The binder covers a surface formed by a helix, several strands and the neighboring loops of the addiction module toxin RelE from Streptomycetaceae. Nonpolar and charged side chains both line this site.

Target sequence: MTADRPWSIDFPERLNEVFAHLSPGERHAIYDALKLLADDPRAGAEEPVTGAELRRQLTAPAEDSGGRVTILYRIHDDETRLELIWFLAGP

Starting minibinder, 64 residues: QDFPLPENPTPEQKEKYIKEVKKYLEGYSDINIKFGAKLIEKEEDVEKAYIIAAFAHRTVKENQ

A model of the two together, with the target as the first chain:
């Protein structure tokens, strides 16, 4: 068996409250972005804040609000894992 | 404005920055921004709290 696995996504519990305050369309846009990142973790732009491999991904506009969400995440190459850190929707 | 982000912060500098960013975010009326302060407060790992604080501070400043 030679099929590669997609990257696993670590969704920490502390993000649940933020996620719950997003609209259904914003939540859907996040899921679509995460599917893309699971296949291409480096699709997001580099975030220059720290020396860690941090990236930010902007979602497509949500179908209900038209808003976009910025996803901050960290790549763990040695574990084939993406760690979600923060969601920040526009006003 | 506020303190600039240090280039190789000590753990003490990170804790100071985290506290200052938390106060900054708590000053907003926007509930999503205030939740950033609550997330920082609940984060026990100083390195993760610092990353969240730096990201939130930069992102909120860019929206002004």
């Amino acid at each position: 068996m030679t099929a590669d696995r997609p990257w696993s996504i670590d969704f920490p519990e502390r993000l649940n409250e933020v996620f719950a305050h997003l609209s259904p369309g914003e939540r859907h846009a996040i899921y679509d972005a995460l599917k893309l990142l699971a296949d291409d973790p480096r699709a997001g732009a580099e975030e220059p804040v720290t020396g860690a491999e941090l990236r930010r991904q902007l979602t497509a506009p949500a179908e209900d609000s038209g808003g976009r969400v910025t996803i901050l995440y960290r790549i763990h190459d040695d574990e084939t894992r993406l760690e979600l850190i923060w969601f920040l929707a526009g006003p | 404005q506020d303190f600039p982000l240090p280039e190789n912060p000590t753990p003490e500098q990170k804790e100071k920055y985290i506290k200052e960013v938390k106060k900054y975010l708590e000053g907003y009326s926007d509930i999503n921004i205030k939740f950033g302060a609550k997330l920082i407060e609940k984060e026990e790992d100083v390195e993760k709290a610092y990353i969240i604080a730096a990201f939130a501070h930069r992102t909120v400043k860019e929206n002004q």

Nothing here is measured: all structures and outcomes are computed predictions. Each mutant carries substitutions in the template, meaning the best binder so far.

Q: Binder Asn32 grazes target His21 and Trp86, Lys48 pairs with target Glu83 near Arg14, and Phe55 rests on target Glu47, Thr70, Leu72 and Trp86. Would the N32L/K48V/F55N mutant outcompete the template?

A: No, plausibly it would lose. The mutant cannot be placed reliably, so its contacts are unknown. Losing the well-connected Phe55 ring is a reasonable suspect, though not an isolated one.

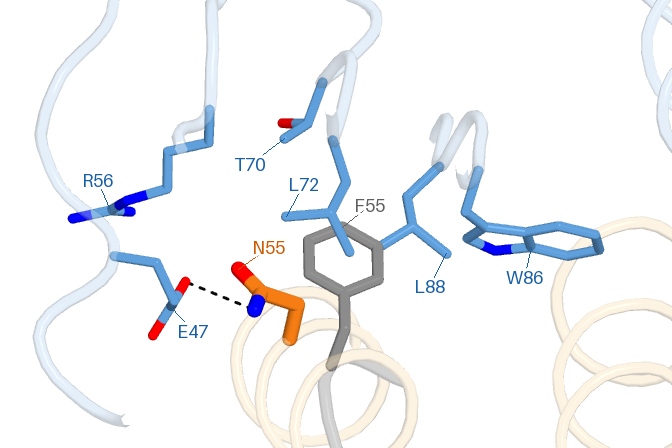
F55N near target Glu47, Thr70, Leu72 and Trp86, with the old side chain gray, the new one orange and target residues blue. Here and below, any dashes link polar atoms that lie close in one sampled model; the text counts only contacts that most of the models share.

Q: Binder Ala54 touches target Val49, next to the patch under binder Phe55. Is A54S/F55D harmful or helpful to the complex?

A: Harmful, in the prediction, and no dependable binding arrangement emerges. Both substitutions put polar groups at nonpolar contacts, and burying an aspartate's charge is probably costly.

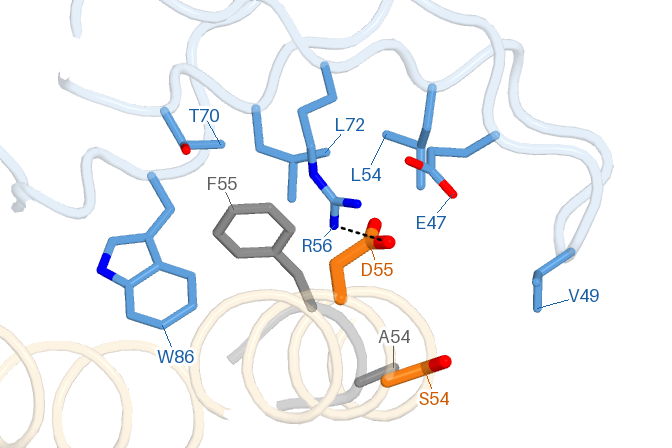
F55D and A54S with target Glu47, Val49, Leu72 and Trp86.

Q: Binder Phe35 lies against target Glu17, Val18 and His21, Gly36 skims target Trp86, and Arg58 forms a salt bridge with target Glu47. In the computational model, does F35M/G36A/R58A tighten or loosen the complex?

A: It loosens the modelled complex, leaving the binder's position uncertain. A ring and a salt bridge are removed together, and either might matter.

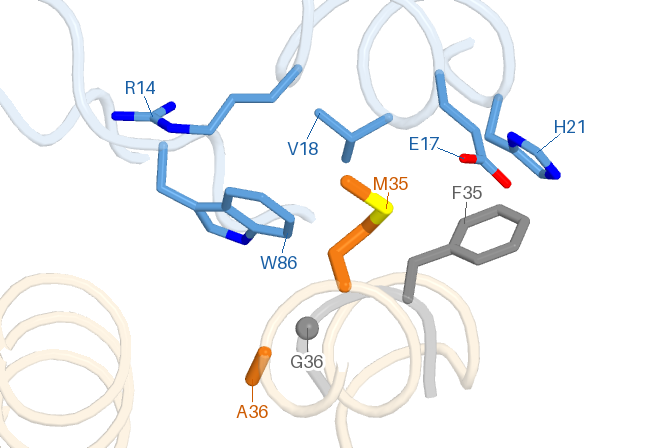
F35M and G36A with target Glu17, Val18, His21 and Trp86.

Q: Binder Asp30 has no lasting contact, while Phe35 sits on the target helix. What's the likely effect of D30L/F35Y?

A: Likely no real change. Leu30 reaches target Pro91, and Tyr35 hydrogen-bonds to the backbone of target Arg14. The ring still touches target Val18 but gives up Glu17 and His21, so gains and losses may cancel.

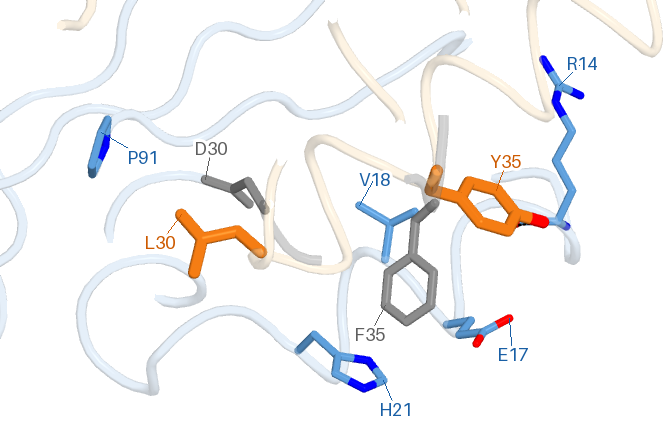
F35Y and D30L with target Arg14, Val18 and Pro91.

Q: Binder Gly36 skims target Trp86, Leu39 meets target Arg14, Leu15 and Trp86, and Ala54 touches target Val49. Is the G36L/L39Y/A54R mutant going to bind worse?

A: No, it is predicted to bind about equally. Leu36 contacts target Trp86 and Leu88, Tyr39 keeps target Arg14 and Trp86, and Arg54 adds a hydrogen bond to the backbone of target Pro48. Extra contacts need not bring a gain, and the starting design remains the template.

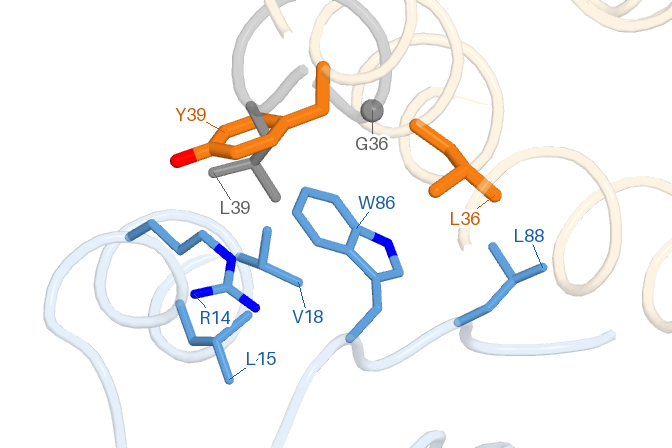
L39Y and G36L with target Arg14, Leu15, Trp86 and Leu88.

Q: Binder Gly36 offers target Trp86 no side chain, and Lys48 bridges to target Glu83 while sitting near the like charge of target Arg14. Would the G36T/K48L mutant outcompete the template?

A: Yes, plausibly by a wide margin, and it becomes the template. Thr36 both touches and hydrogen-bonds to target Trp86, while Leu48 lies along target Arg14. Binder Tyr50, Ile52 and Phe55 also gain contacts. The new bond and relief from charge repulsion may together outweigh the lost salt bridge.

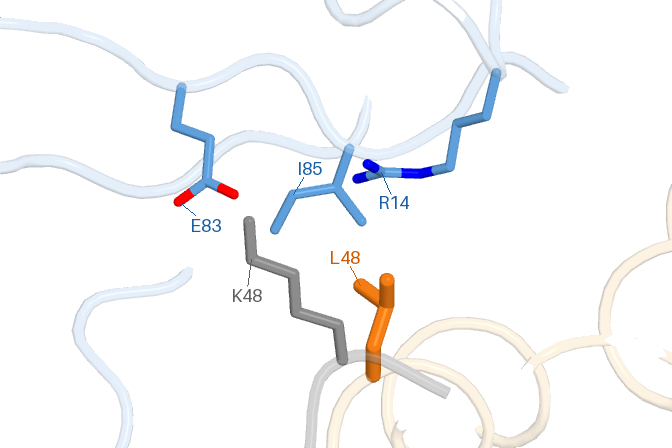
K48L with target Arg14, Glu83 and Ile85.

Q: Binder Asp30 lacks a steady partner, Asn32 now brushes target Val18, Leu22, Leu88 and Ala89, and Phe35 covers target Glu17, Val18 and His21. Is D30N/N32I/F35L harmful or helpful?

A: Helpful, as computed, and all three substitutions carry forward. Ile32 nestles among target Val18, His21, Leu22 and Leu88, Leu35 retains the ring's partners, and Asn30 lightly meets the target's terminal loop. Isoleucine probably suits this largely nonpolar pocket better than an amide, though its share is not isolated.

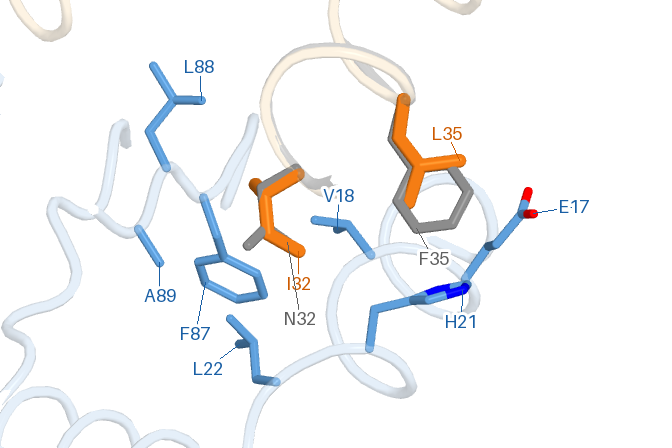
N32I and F35L with target Val18, His21, Leu22 and Leu88.

Q: Binder Lys22 is off the interface, and Leu39 contacts target Arg14 and Trp86. In the model, does K22I/L39Q tighten or loosen the complex?

A: Neither; predicted binding is about unchanged, and the template stays. Ile22 remains out of contact, and Gln39 keeps both partners, suggesting that this position tolerates a neutral polar group.

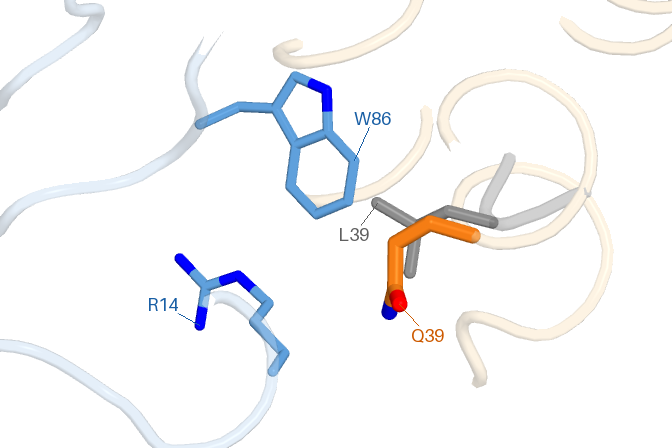
L39Q with target Arg14 and Trp86.

Q: Binder Ala56 and Val60 each make only glancing contact with target Leu88. What's the likely effect of A56L/V60E?

A: Likely a large loss in binding. Neither new residue holds a contact, binder Ile31 and Ile32 leave target His21, and binder Ile52 leaves target Ile85. Added bulk and charge near a nonpolar patch may shift how both helices sit, which new polar contacts elsewhere fail to offset.

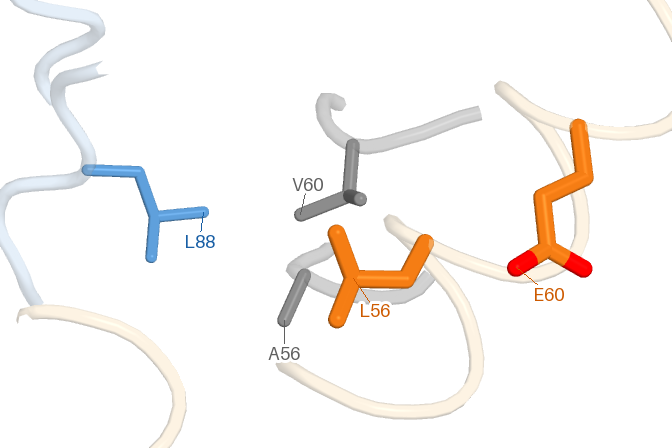
A56L and V60E with target Leu88.

Q: Binder Pro6 and Tyr28 are loop residues without steady target contacts, while Leu39 touches target Arg14 and Trp86. Is the P6I/Y28F/L39Q mutant going to bind worse?

A: Yes, much worse by prediction. Gln39 keeps its partners, but binder Ile32, Leu48 and Ile52 each lose a contact. Since L39Q is tolerated alongside K22I, the loop substitutions are likelier culprits, perhaps through the binder's own shape.

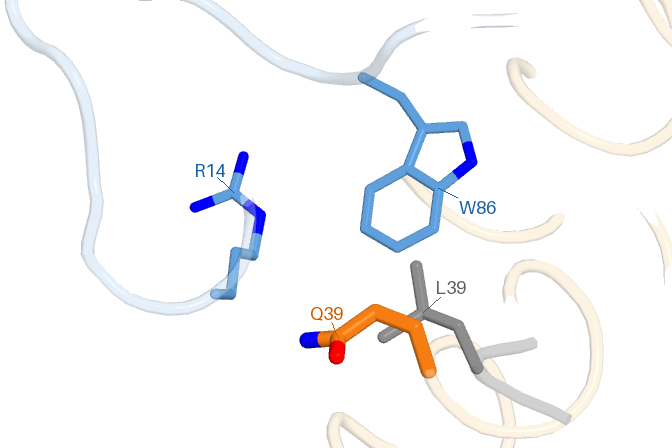
L39Q beside target Arg14 and Trp86.

Q: Binder Gly27 and Ala37 do not engage the target, whereas Leu39 meets target Arg14 and Trp86. Would the G27K/A37V/L39Q mutant outcompete the template?

A: Plausibly not; they look evenly matched. Lys27 and Val37 find no partners and Gln39 preserves the existing ones, so the interface is essentially the same. The template is kept.

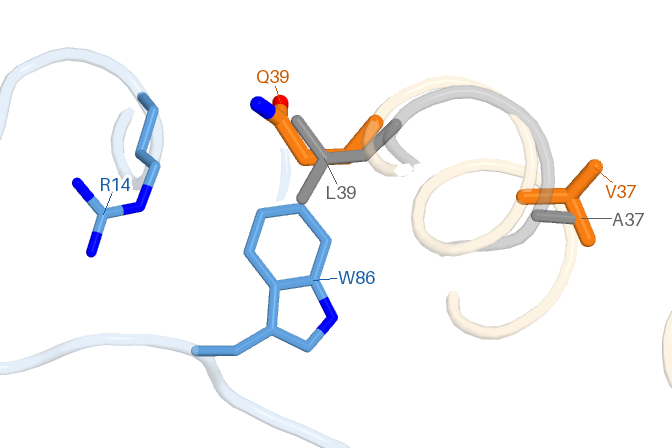
L39Q and A37V with target Arg14 and Trp86.

Q: Binder Ile33 grazes target Leu88, Thr36 hydrogen-bonds to target Trp86, and Leu39 touches target Arg14 and Trp86. Is I33W/T36V/L39Y harmful or helpful?

A: Very harmful, in the model. Trp33 reaches target Leu88 and Pro91, and Tyr39 keeps its partners, but Val36 lacks the hydroxyl needed for the hydrogen bond. Binder Ile32 also loses target Val18, His21 and Leu22. The missing bond, crowding by the new tryptophan, or both could be responsible.

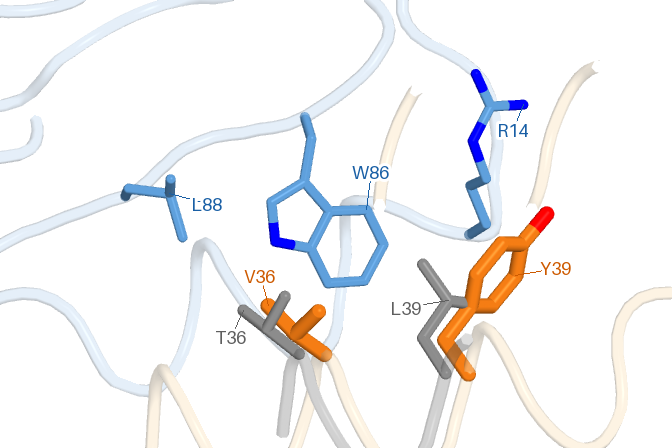
L39Y and T36V with target Arg14, Trp86 and Leu88.

Q: Binder Phe3 has no steady contact, Leu39 meets target Arg14 and Trp86, and Leu48 lies along target Arg14. In the model, does F3L/L39Q/L48F tighten or loosen the complex?

A: It tightens the modelled complex, making this mutant the template. Phe48 spans target Arg14 and Ile85, Gln39 keeps target Trp86, and Leu3 stays off the interface. Binder Val60 also settles against target Leu88. The broader side chain at 48 is the likeliest contributor, though it is not tested alone.

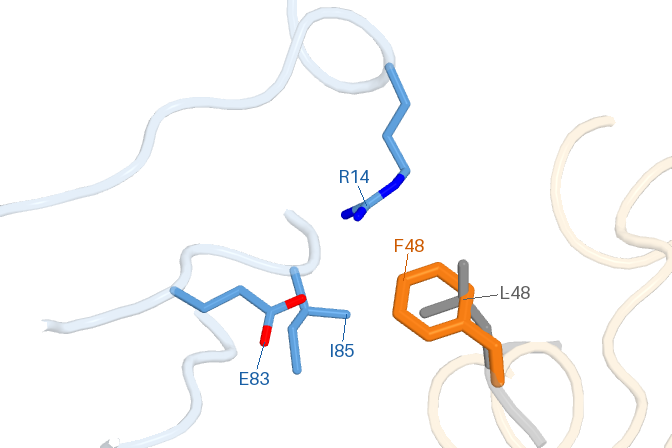
L48F with target Arg14, Glu83 and Ile85.

Q: Binder Gln39 rests on target Trp86, and Ala54 now only brushes target Glu47 and Val49. What's the likely effect of Q39K/A54M?

A: Likely a large loss in binding. Lys39 contacts target Arg14 and Trp86, and Met54 contacts target Val49, but binder Tyr50, Val60 and Asn63 lose interactions. A positive charge beside the arginine may be unfavorable, and methionine may displace Tyr50 from the valine.

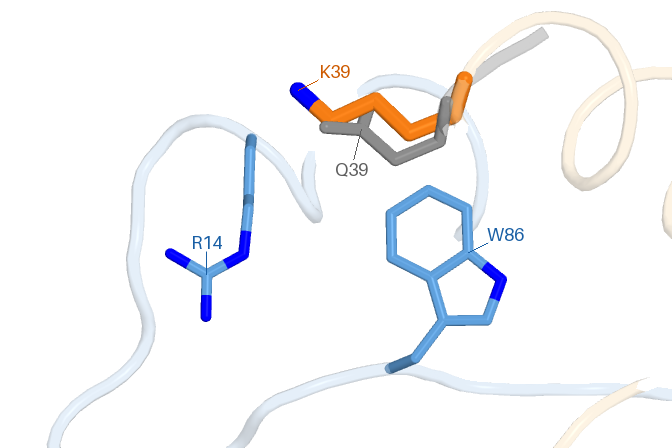
Q39K with target Arg14 and Trp86.

Q: Binder Asp2, Pro11 and Gly27 all lack lasting target contacts. Is the D2N/P11E/G27K mutant going to bind worse?

A: Yes, it is expected to bind worse. The new residues are equally disengaged, and binder Arg58 even regains target Pro48. The contacts do not explain this result.

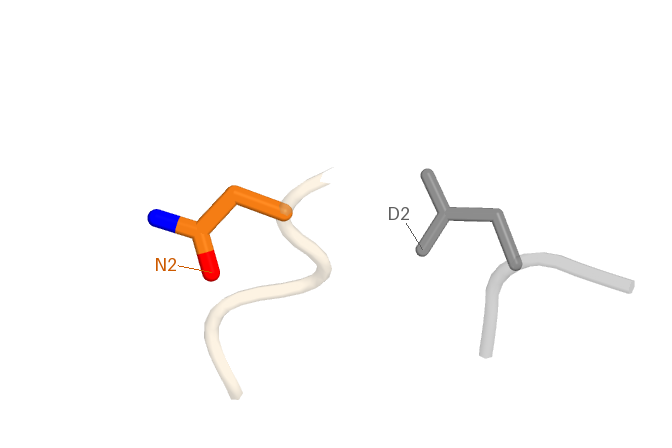
D2N, with the old binder laid onto the new pose and no target residue near enough to draw.

Q: Binder Tyr28 now lies against target Pro91, binder Glu47 skims target Thr50, and binder Glu62 forms a salt bridge with target Arg56. Would the Y28R/E47K/E62Q mutant outcompete the template?

A: No, plausibly it would lose heavily. Arg28 and Gln62 scarcely reach the old partners, Lys47 has none, and binder Thr59 and Val60 lose packing. Giving up both ring-on-proline packing and a salt bridge probably hurts, as might the sharp shift toward positive charge.

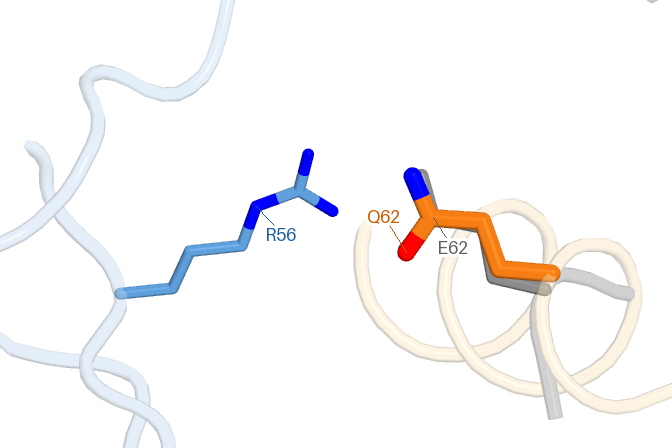
E62Q with target Arg56.

The best design is therefore the F3L/L39Q/L48F mutant. Relative to the start it carries F3L, D30N, N32I, F35L, G36T, L39Q and K48F, and it is predicted to bind far better, with a confidently modelled interface.

Final sequence: QDLPLPENPTPEQKEKYIKEVKKYLEGYSNIIIKLTAKQIEKEEDVEFAYIIAAFAHRTVKENQ

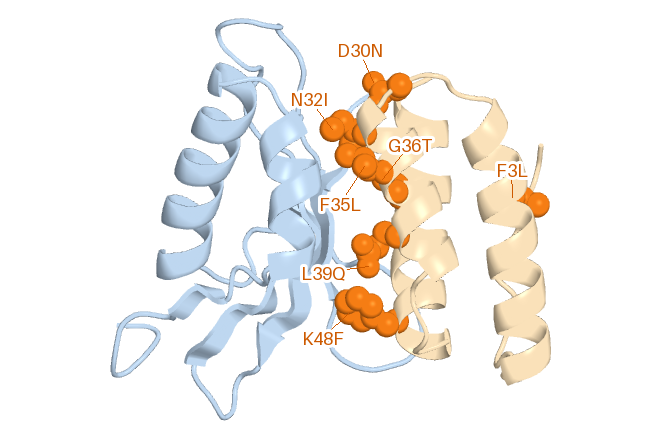
The whole final complex, with the target pale blue, the binder pale orange and side chains that differ from the start as orange spheres.

The predictions favor a mostly nonpolar interface built from the binder's second and third helices. Against the target helix around Val18 and His21, they favor aliphatic side chains such as binder Ile31, Ile32 and Leu35. Beside target Trp86, they favor a small hydrogen-bonding threonine at binder position 36, with leucine or glutamine acceptable at 39. Across the target strands, they favor large hydrophobic groups: binder Phe48 on target Arg14 and Ile85, and binder Phe55 on target Thr70, Leu72, Trp86 and Leu88, supported by binder Ile51, Ile52 and Val60. Around this core, the best design keeps binder Tyr28 on target Pro91 and salt bridges from binder Arg58 to target Glu47 and from binder Glu62 to target Arg56.

Because substitutions come in groups, the cautions are inferences. The predictions disfavor polar replacements at binder position 55, positive charge near target Arg14, removal of the hydroxyl at 36, and added bulk or charge at 33, 56 and 60, around target Leu88. Even positions away from the interface cannot be assumed free to change.